# Shaping a minibinder against a ubiquinol-cytochrome C chaperone

An arginine stands out on one helix of the target, a ubiquinol-cytochrome C chaperone from Pseudomonadota, offering both a positive charge and a long stem to pack against. The starting binder, a helical protein of 63 residues, faces it with three acidic side chains. The structures here are models, so every outcome is computed, not measured.

Target sequence: MLKSLLKSRSDKALGAELCAAIGTQARNPVFFTAFAVPDTIDGRFDMVAIHAWLVLERLRELGMKDVSQGVVDTLFSSFDESLRDLGVGDIGIGHRMKKMADAFYGRLTAYREAKDADGLKEAVIRNVYRGDTARASEAASLAGYIAAATAALGNCDMASGVVAFGDVSSFVRRSP

Starting binder: SKEEVEELIKILHLFTLNEESDKLVKKFVKEEFEKGKSPEEIFDGALDLIEEYDKKRREEKKQ

Modelled complex:
């Protein structure tokens, strides 16, 4: 009984709150300056994908499948809402949105399959830095941030919609 | 609806490169919505707009 009352918040509303937190952290300028993530649509997408992965993995650990769906729906279905009202759902997904969703799930798979620190660094080099080994120092710093953010989210119950990824600036390195 | 416009702007903000491109996208979304374009068409067009913006600024830096 108490658990059902604690879940009275809409899973859609909670998913949207988590998506807002993902976006806020992913747009931190430090990623595109000190971490040398390319400041392009692709680089912006990569930061969203990493932070969404962090949130979705924590939600999976907690068994919060409906909230996870709310996050994904917020990211990918907002443009499709009016077409779904007309009964044209799957047909209404645009080419760019579908390609973005496919790339997103590919990145989630890559990060989940990274079983250790070396695997995570390699996934980061491939997905964020497009295989540019000159960015190995930045990739190591970013992977260190991701590991710390994983631990920080481990202390979040997620039901409040308030999440803390930790301070990304603390992983900035002044020289390679 | 107006709520759909606001949601589109919020999602597209994830991908804008600076304040200038964000303003261009907001204007584009509102104008295309008033023209009766679907949310799908608006999203695809807005991403194209951001890509065109980035390409143009990169070409200007090479000159």
């Amino acid at each position: 009984m108490l658990k059902s009352l604690l879940k009275s918040r809409s899973d859609k509303a909670l998913g949207a709150e988590l998506c807002a937190a993902i976006g806020t952290q992913a747009r931190n300028p430090v990623f595109f300056t000190a971490f040398a993530v390319p400041d392009t649509i692709d680089g912006r997408f990569d930061m969203v994908a990493i932070h969404a992965w962090l949130v979705l993995e924590r939600l999976r650990e907690l068994g919060m499948k409906d909230v996870s769906q709310g996050v994904v729906d917020t990211l990918f279905s907002s443009f499709d809402e009016s077409l779904r009202d007309l009964g044209v759902g799957d047909i209404g997904i645009g080419h760019r949105m579908k390609k973005m969703a496919d790339a997103f799930y590919g990145r989630l798979t890559a990060y989940r399959e990274a079983k250790d620190a070396d695997g995570l660094k390699e996934a980061v080099i491939r997905n964020v830095y497009r295989g540019d080994t000159a960015r190995a120092s930045e990739a190591a710093s970013l992977a260190g941030y991701i590991a710390a953010a994983t631990a920080a989210l481990g202390n979040c119950d997620m039901a409040s919609g308030v999440v803390a990824f930790g301070d990304v600036s603390s992983f900035v390195r002044r020289s390679p | 609806s107006k709520e759909e416009v606001e949601e589109l702007i919020k999602i597209l903000h994830l991908f804008t490169l600076n304040e200038e491109s964000d303003k261009l996208v907001k204007k584009f979304v509102k104008e295309e919505f008033e023209k009766g374009k679907s949310p799908e068409e608006i999203f695809d067009g807005a991403l194209d707009l951001i890509e065109e913006y980035d390409k143009k600024r990169r070409e200007e830096k090479k000159q």

That arginine is the target's Arg96. Each step makes substitutions in the template, meaning the best binder so far.

## Step 1: D44Q and D54N

Binder Asp44 rests on target Gly94 and Arg96 and hydrogen-bonds to the arginine's backbone; binder Asp54 grazes target Thr40. Which binds more tightly, variant or template?

Prediction: The template, by far. The variant has no reliable placement. Removing two negative charges may weaken attraction to this arginine-bearing surface.

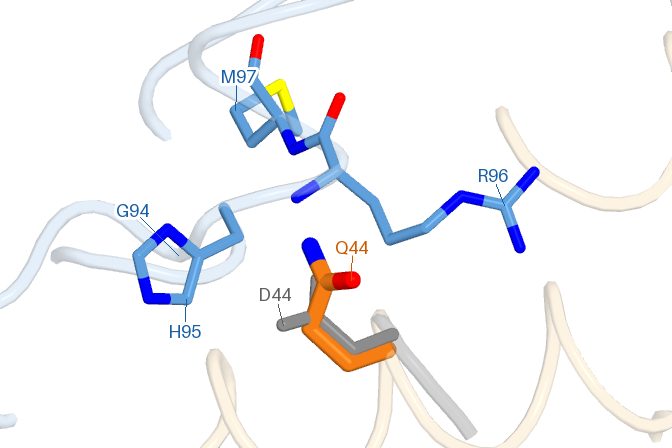
D44Q on the template's pose near target Gly94 and Arg96, with the old side chain gray, the new one orange and target residues blue. Throughout, dashed lines are the polar contacts of just the one model drawn; some don't hold up in repeat predictions, and the text doesn't count them.

## Step 2: L8V and L47F

Binder Leu8 packs against target Phe79, and binder Leu47 against target Arg96 and Met100. Is the variant a stronger binder or a weaker one?

Prediction: A much weaker one. Val8 makes no lasting contact, while Phe47 meets target Ile41, Arg96 and Met97, and binder Phe43 loses target Met100. Valine may be too short, or the new ring may unsettle nearby packing.

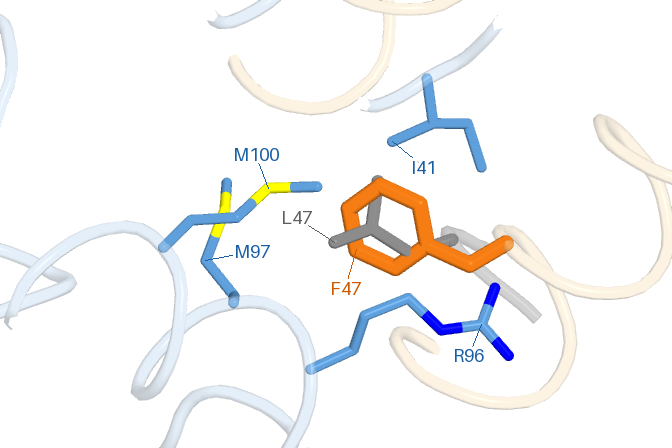
L47F beside target Ile41, Arg96, Met97 and Met100.

## Step 3: E40V and E51R

Binder Glu40 lies along target Gly92, Ile93 and Gly94. Binder Glu51 touches target Ile41 and forms a salt bridge with Arg96. Does the variant hold on as well as before?

Prediction: No, far less well. No dependable pose emerges. Arg51 would put a positive charge by target Arg96, a plausible cost, though valine may contribute.

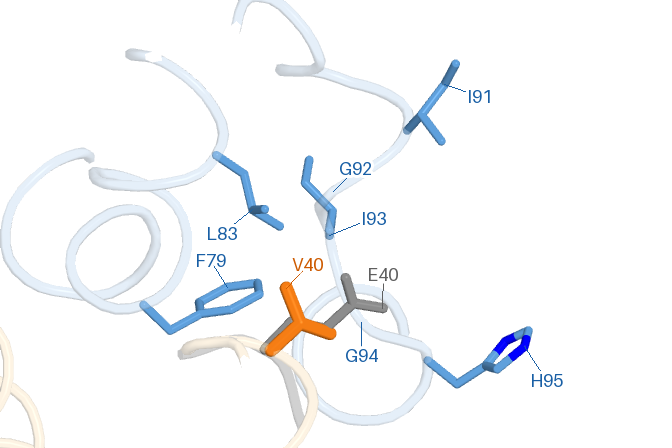
E40V on the template's pose near target Gly92, Ile93 and Gly94.

## Step 4: L14Y, T16D and R57N

Binder Leu14 packs against target Val48, and both it and binder Thr16 hydrogen-bond to target Arg27. Binder Arg57 bonds to the backbone of target Asp39. Which grips more tightly, variant or template?

Prediction: The template, by a wide margin. The variant's position is uncertain. Tyrosine may crowd the space by target Val48, but all three substitutions disturb existing contacts.

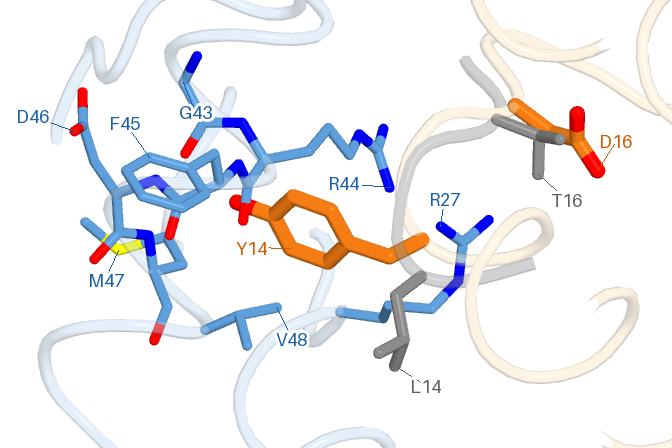
L14Y and T16D on the template's pose near target Arg27 and Val48.

## Step 5: E7S and L8N

Binder Glu7 skims target Ser78, and binder Leu8 sits against target Phe79. Is this variant stronger or weaker?

Prediction: Much weaker. Ser7 and Asn8 only brush target Ser77 and Met97, respectively. As with valine, position 8 loses Phe79, suggesting that it needs leucine's nonpolar reach.

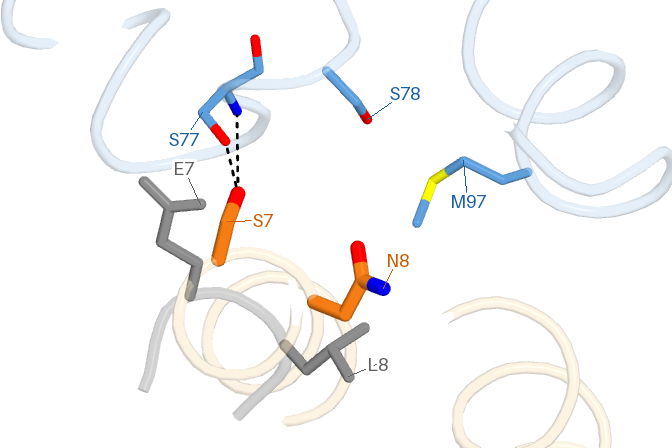
E7S and L8N near target Ser77, Ser78 and Met97, with the old binder laid onto the new pose.

## Step 6: E51Q and R58N

Binder Glu51 pairs with target Arg96 and touches Ile41; binder Arg58 just reaches target Asp39 and Thr40. Does the variant keep its hold?

Prediction: No, it holds far less well. The model cannot place it with confidence. Glutamine keeps glutamate's size but not its charge, so the lost salt bridge is a likelier cause than the marginal Arg58 contacts.

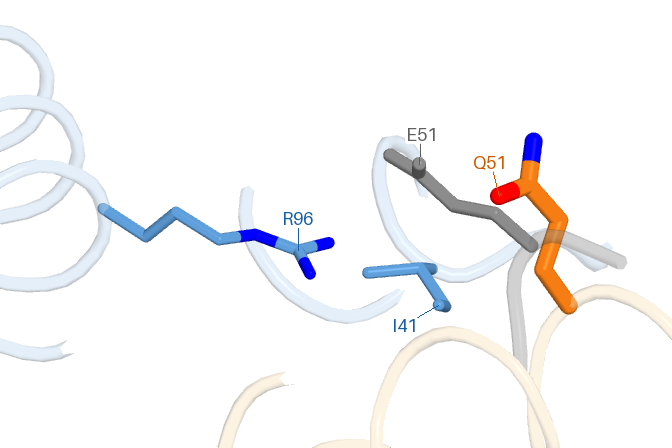
E51Q beside target Ile41 and Arg96.

## Step 7: E7Q and E40S

Binder Glu7 makes glancing contact with target Ser78, and binder Glu40 covers target Gly92 to Gly94. Which binds more tightly, variant or template?

Prediction: The variant, which becomes the template. Gln7 hydrogen-bonds to the backbone of target Thr74. Ser40 bonds to the backbone of target Gly92 and packs against Ile93. Both can donate hydrogen bonds to backbone carbonyls, which glutamate and valine cannot, and either may explain the gain.

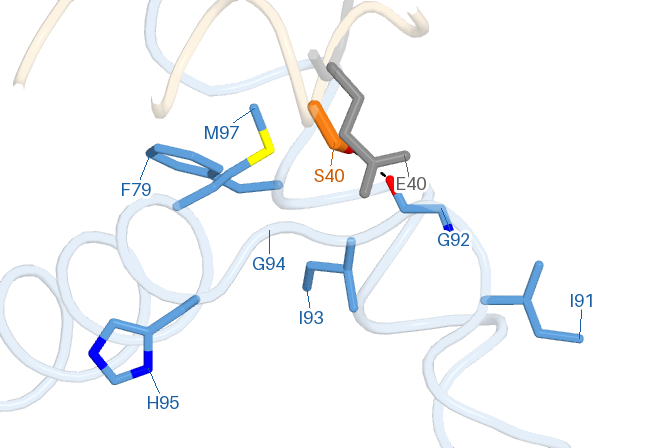
E40S beside target Gly92, Ile93 and Gly94.

## Step 8: F15Q, L47I and I50L

All three original binder residues touch target Ile41. Phe15 also meets target Phe45 and Met100, and Leu47 meets target Arg96. Is the result a stronger binder or a weaker one?

Prediction: A far weaker one, with no trustworthy pose. Glutamine brings a polar group into a greasy patch, and the other substitutions shift side-chain branching, which may spoil the fit.

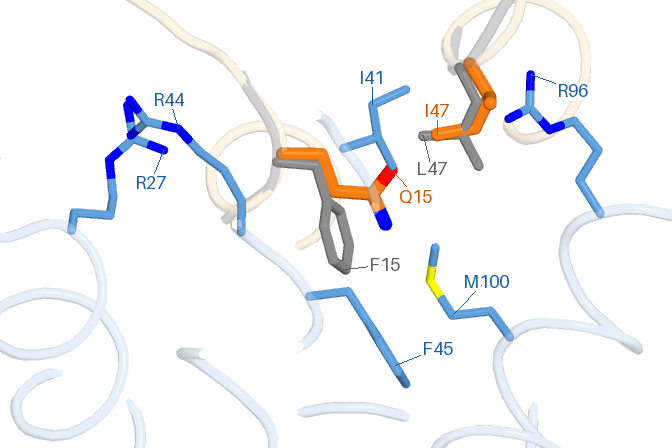
F15Q and L47I on the template's pose near target Ile41, Phe45, Arg96 and Met100.

## Step 9: L17S, N18P and E19F

In the binder's loop, Leu17 touches target Thr40 and bonds through its backbone to Arg44. Binder Asn18 and Glu19 have no stable contacts. Does the variant hold on as well as before?

Prediction: Yes, and even better, so it is the new template. Ser17 hydrogen-bonds to target Asp39 and, through its backbone, to Arg27. Pro18 packs against target Phe32, and Phe19 against Pro29, Phe32, Thr33 and Asp39. Covering this partly nonpolar patch probably helps, and proline may stiffen the loop.

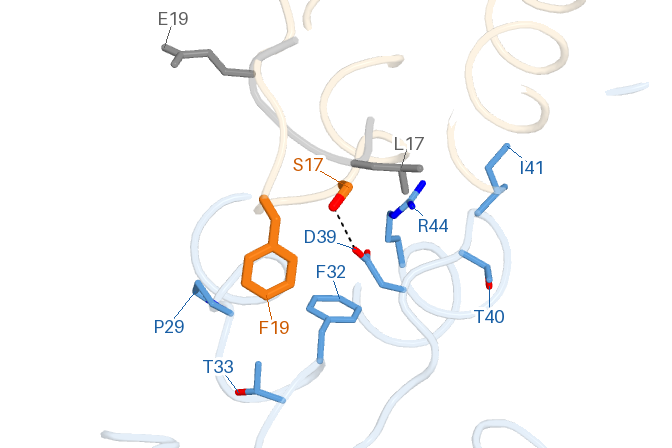
L17S and E19F near target Pro29, Phe32, Thr33 and Asp39.

## Step 10: F19L, I50V and E51L

Binder Phe19 covers the patch around target Phe32. Binder Ile50 and Glu51 touch target Ile41, with Glu51 also bridging to Arg96. Does the variant or the template bind more tightly?

Prediction: The template, by a long way. The variant finds no convincing position. Two nonpolar side chains shrink and Glu51's charge disappears again; any of these could be responsible.

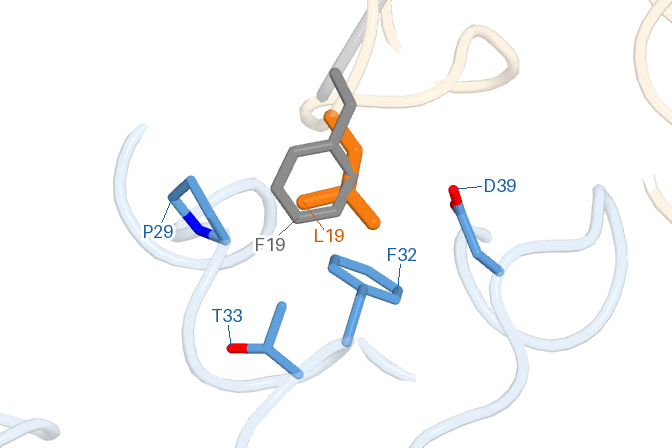
F19L beside target Pro29, Phe32, Thr33 and Asp39.

## Step 11: F15E, F43E and L47Q

Binder Phe15, Phe43 and Leu47 converge on target Met100, with further packing against Phe45, Met97 and Ile41, respectively. Is the variant stronger or weaker?

Prediction: Far weaker, and its pose is unresolved. Burying charged and polar groups against these nonpolar residues would probably cost too much lost hydration.

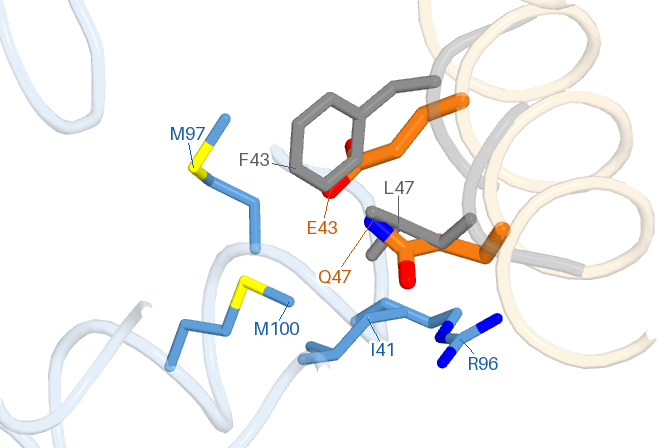
L47Q and F43E on the template's pose near target Ile41, Arg96, Met97 and Met100.

## Step 12: F19W and I50R

Binder Phe19 lies on target Pro29, Phe32, Thr33 and Asp39, and binder Ile50 on target Ile41. Does the variant hold on equally well?

Prediction: No, much less well. It cannot be reliably docked. Arginine seems a poor partner for target Ile41, and tryptophan may be too bulky, but their effects cannot be separated.

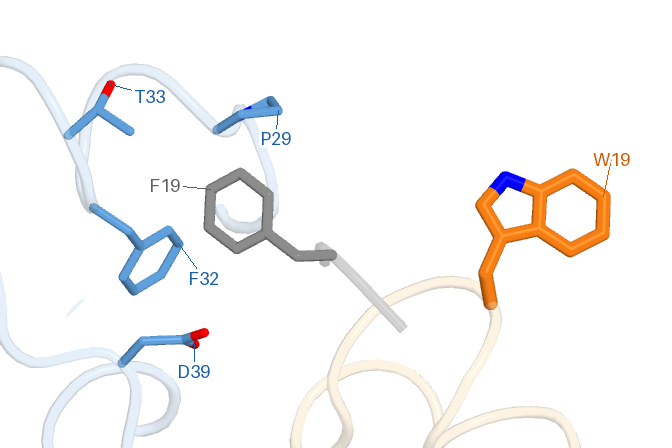
F19W on the template's pose near target Pro29, Phe32, Thr33 and Asp39.

## Step 13: L14R and D44E

Binder Leu14 nestles against target Gly23 and Val48. Binder Asp44 packs against target Arg96 and bonds to it through its own backbone. Which binds more tightly, variant or template?

Prediction: The template. The variant shifts, with Arg14 bonding to the backbone of target Leu75 and packing against Phe79. Glu44 touches target Ile93, close to the like-charged Asp90. The longer side chains may not fit the original arrangement.

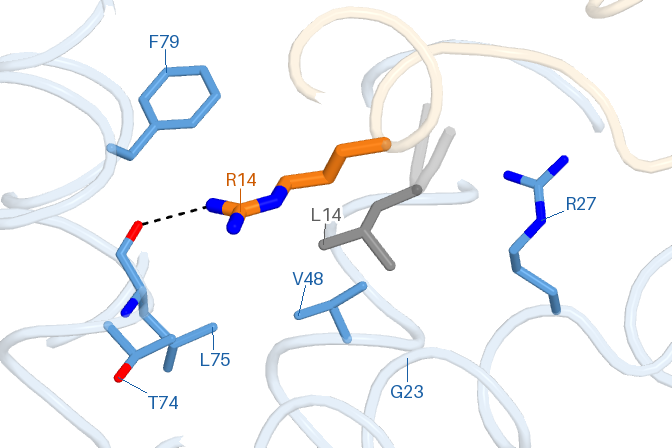
L14R near target Gly23, Val48, Leu75 and Phe79.

## Step 14: Q7N, H13E and S17Q

Binder Gln7 now only skims target Thr74 and Ser78. Binder His13 stacks against target Arg27 and hydrogen-bonds to it, while binder Ser17 bonds to Arg27 and Asp39. Is this a stronger binder or a weaker one?

Prediction: A weaker one. Asn7 grazes target Ser78 and Ser82. Glu13 scarcely reaches target Arg27 despite its opposite charge, and Gln17 keeps the backbone bond to Arg27 but loses Asp39. A thinner hydrogen-bond network is the likely cost.

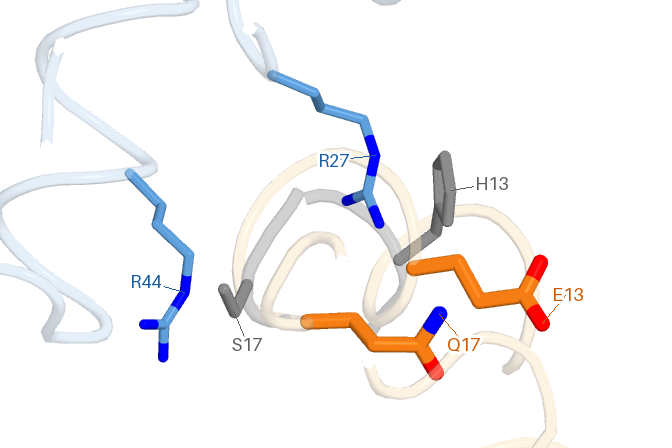
S17Q and H13E near target Arg27 and Arg44, with the old binder laid onto the new pose.

## Step 15: P18G, D44E and D48L

Binder Pro18 rests on target Phe32. Binder Asp44 touches target Arg96, and binder Asp48 forms a salt bridge with it. Does the variant maintain its grip?

Prediction: No, it holds far less well. The pose moves: Glu44 pairs with target Arg96, but Leu48 has no consistent partner and Gly18 only brushes target Arg27. Binder Phe19 loses target Pro29 and Phe32, perhaps because glycine loosens the loop.

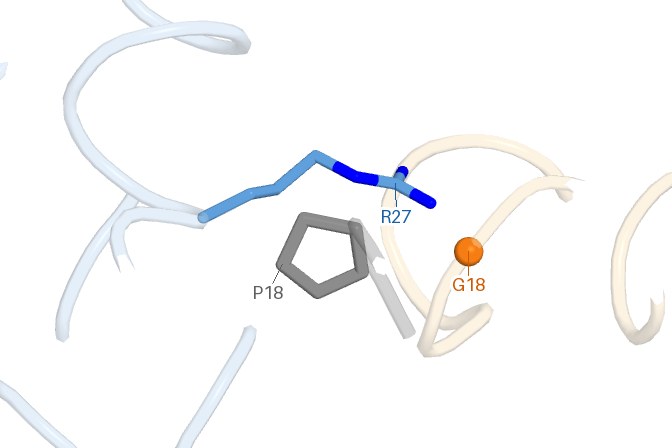
P18G near target Arg27, with the old binder laid onto the new pose.

## Step 16: E4I and F15M

Binder Glu4 has no regular contact. Binder Phe15 packs against target Phe45 and Met100, and its backbone bonds to Arg44. Which binds more tightly, variant or template?

Prediction: The variant, which is carried forward. Ile4 packs against target Phe79, Ser82 and Leu83. Met15 keeps the backbone bond and meets target Ile41 and Met100. Binder Gln7 gains bonds to target Ser77 and Ser78, though binder Phe19 loses target Phe32 and Asp39. Isoleucine probably extends the nonpolar interface, while methionine, unlike glutamine or glutamate, keeps position 15 greasy.

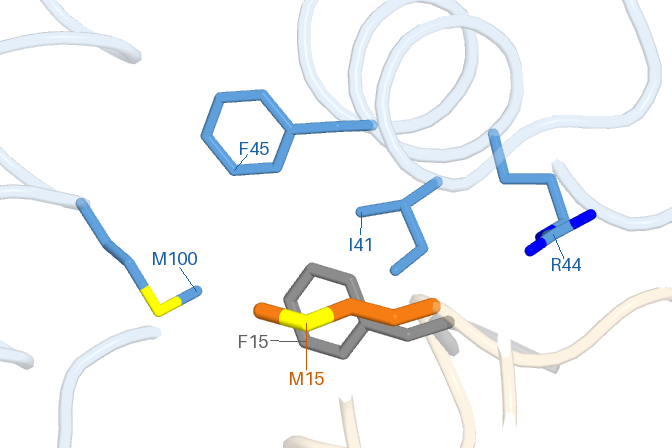
F15M beside target Ile41, Arg44, Phe45 and Met100.

## The resulting design

The best design combines E4I, E7Q, F15M, L17S, N18P, E19F and E40S. It is predicted to bind far better than the start, with a confidently modelled interface.

Final binder: SKEIVEQLIKILHLMTSPFESDKLVKKFVKEEFEKGKSPSEIFDGALDLIEEYDKKRREEKKQ

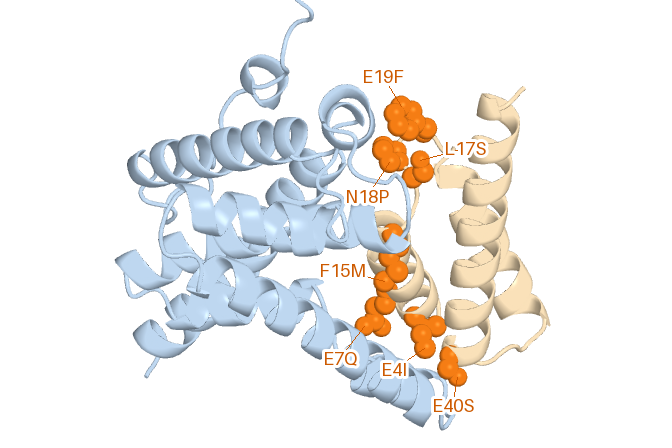
The final complex, with the target pale blue, the binder pale orange and the changed side chains as orange spheres.

## What this target wants

The predictions favor a nonpolar core: binder Ile4 and Leu8 on target Phe79, Leu14 on Val48, and Met15, Phe43, Leu47 and Ile50 across target Ile41, Met97 and Met100. In the binder's loop, they favor proline at 18 and phenylalanine at 19, covering target Pro29, Phe32 and Thr33.

Around that core, they favor hydrogen bonders of the right length: binder Gln7 by target Ser77, His13 at Arg27, Ser17 at Asp39 and Ser40 at Asp90. Binder Asp44 and Asp54 finish in salt bridges with target Arg96 and Arg44. Every variant replacing binder Glu51 fares much worse, although its own bridge is absent from the final model.

The predictions argue against polar or charged groups in the core, reshaping binder Leu8, Leu47 or Ile50, and removing the acids facing target Arg96. Because substitutions always come in groups, each single-position preference remains an inference.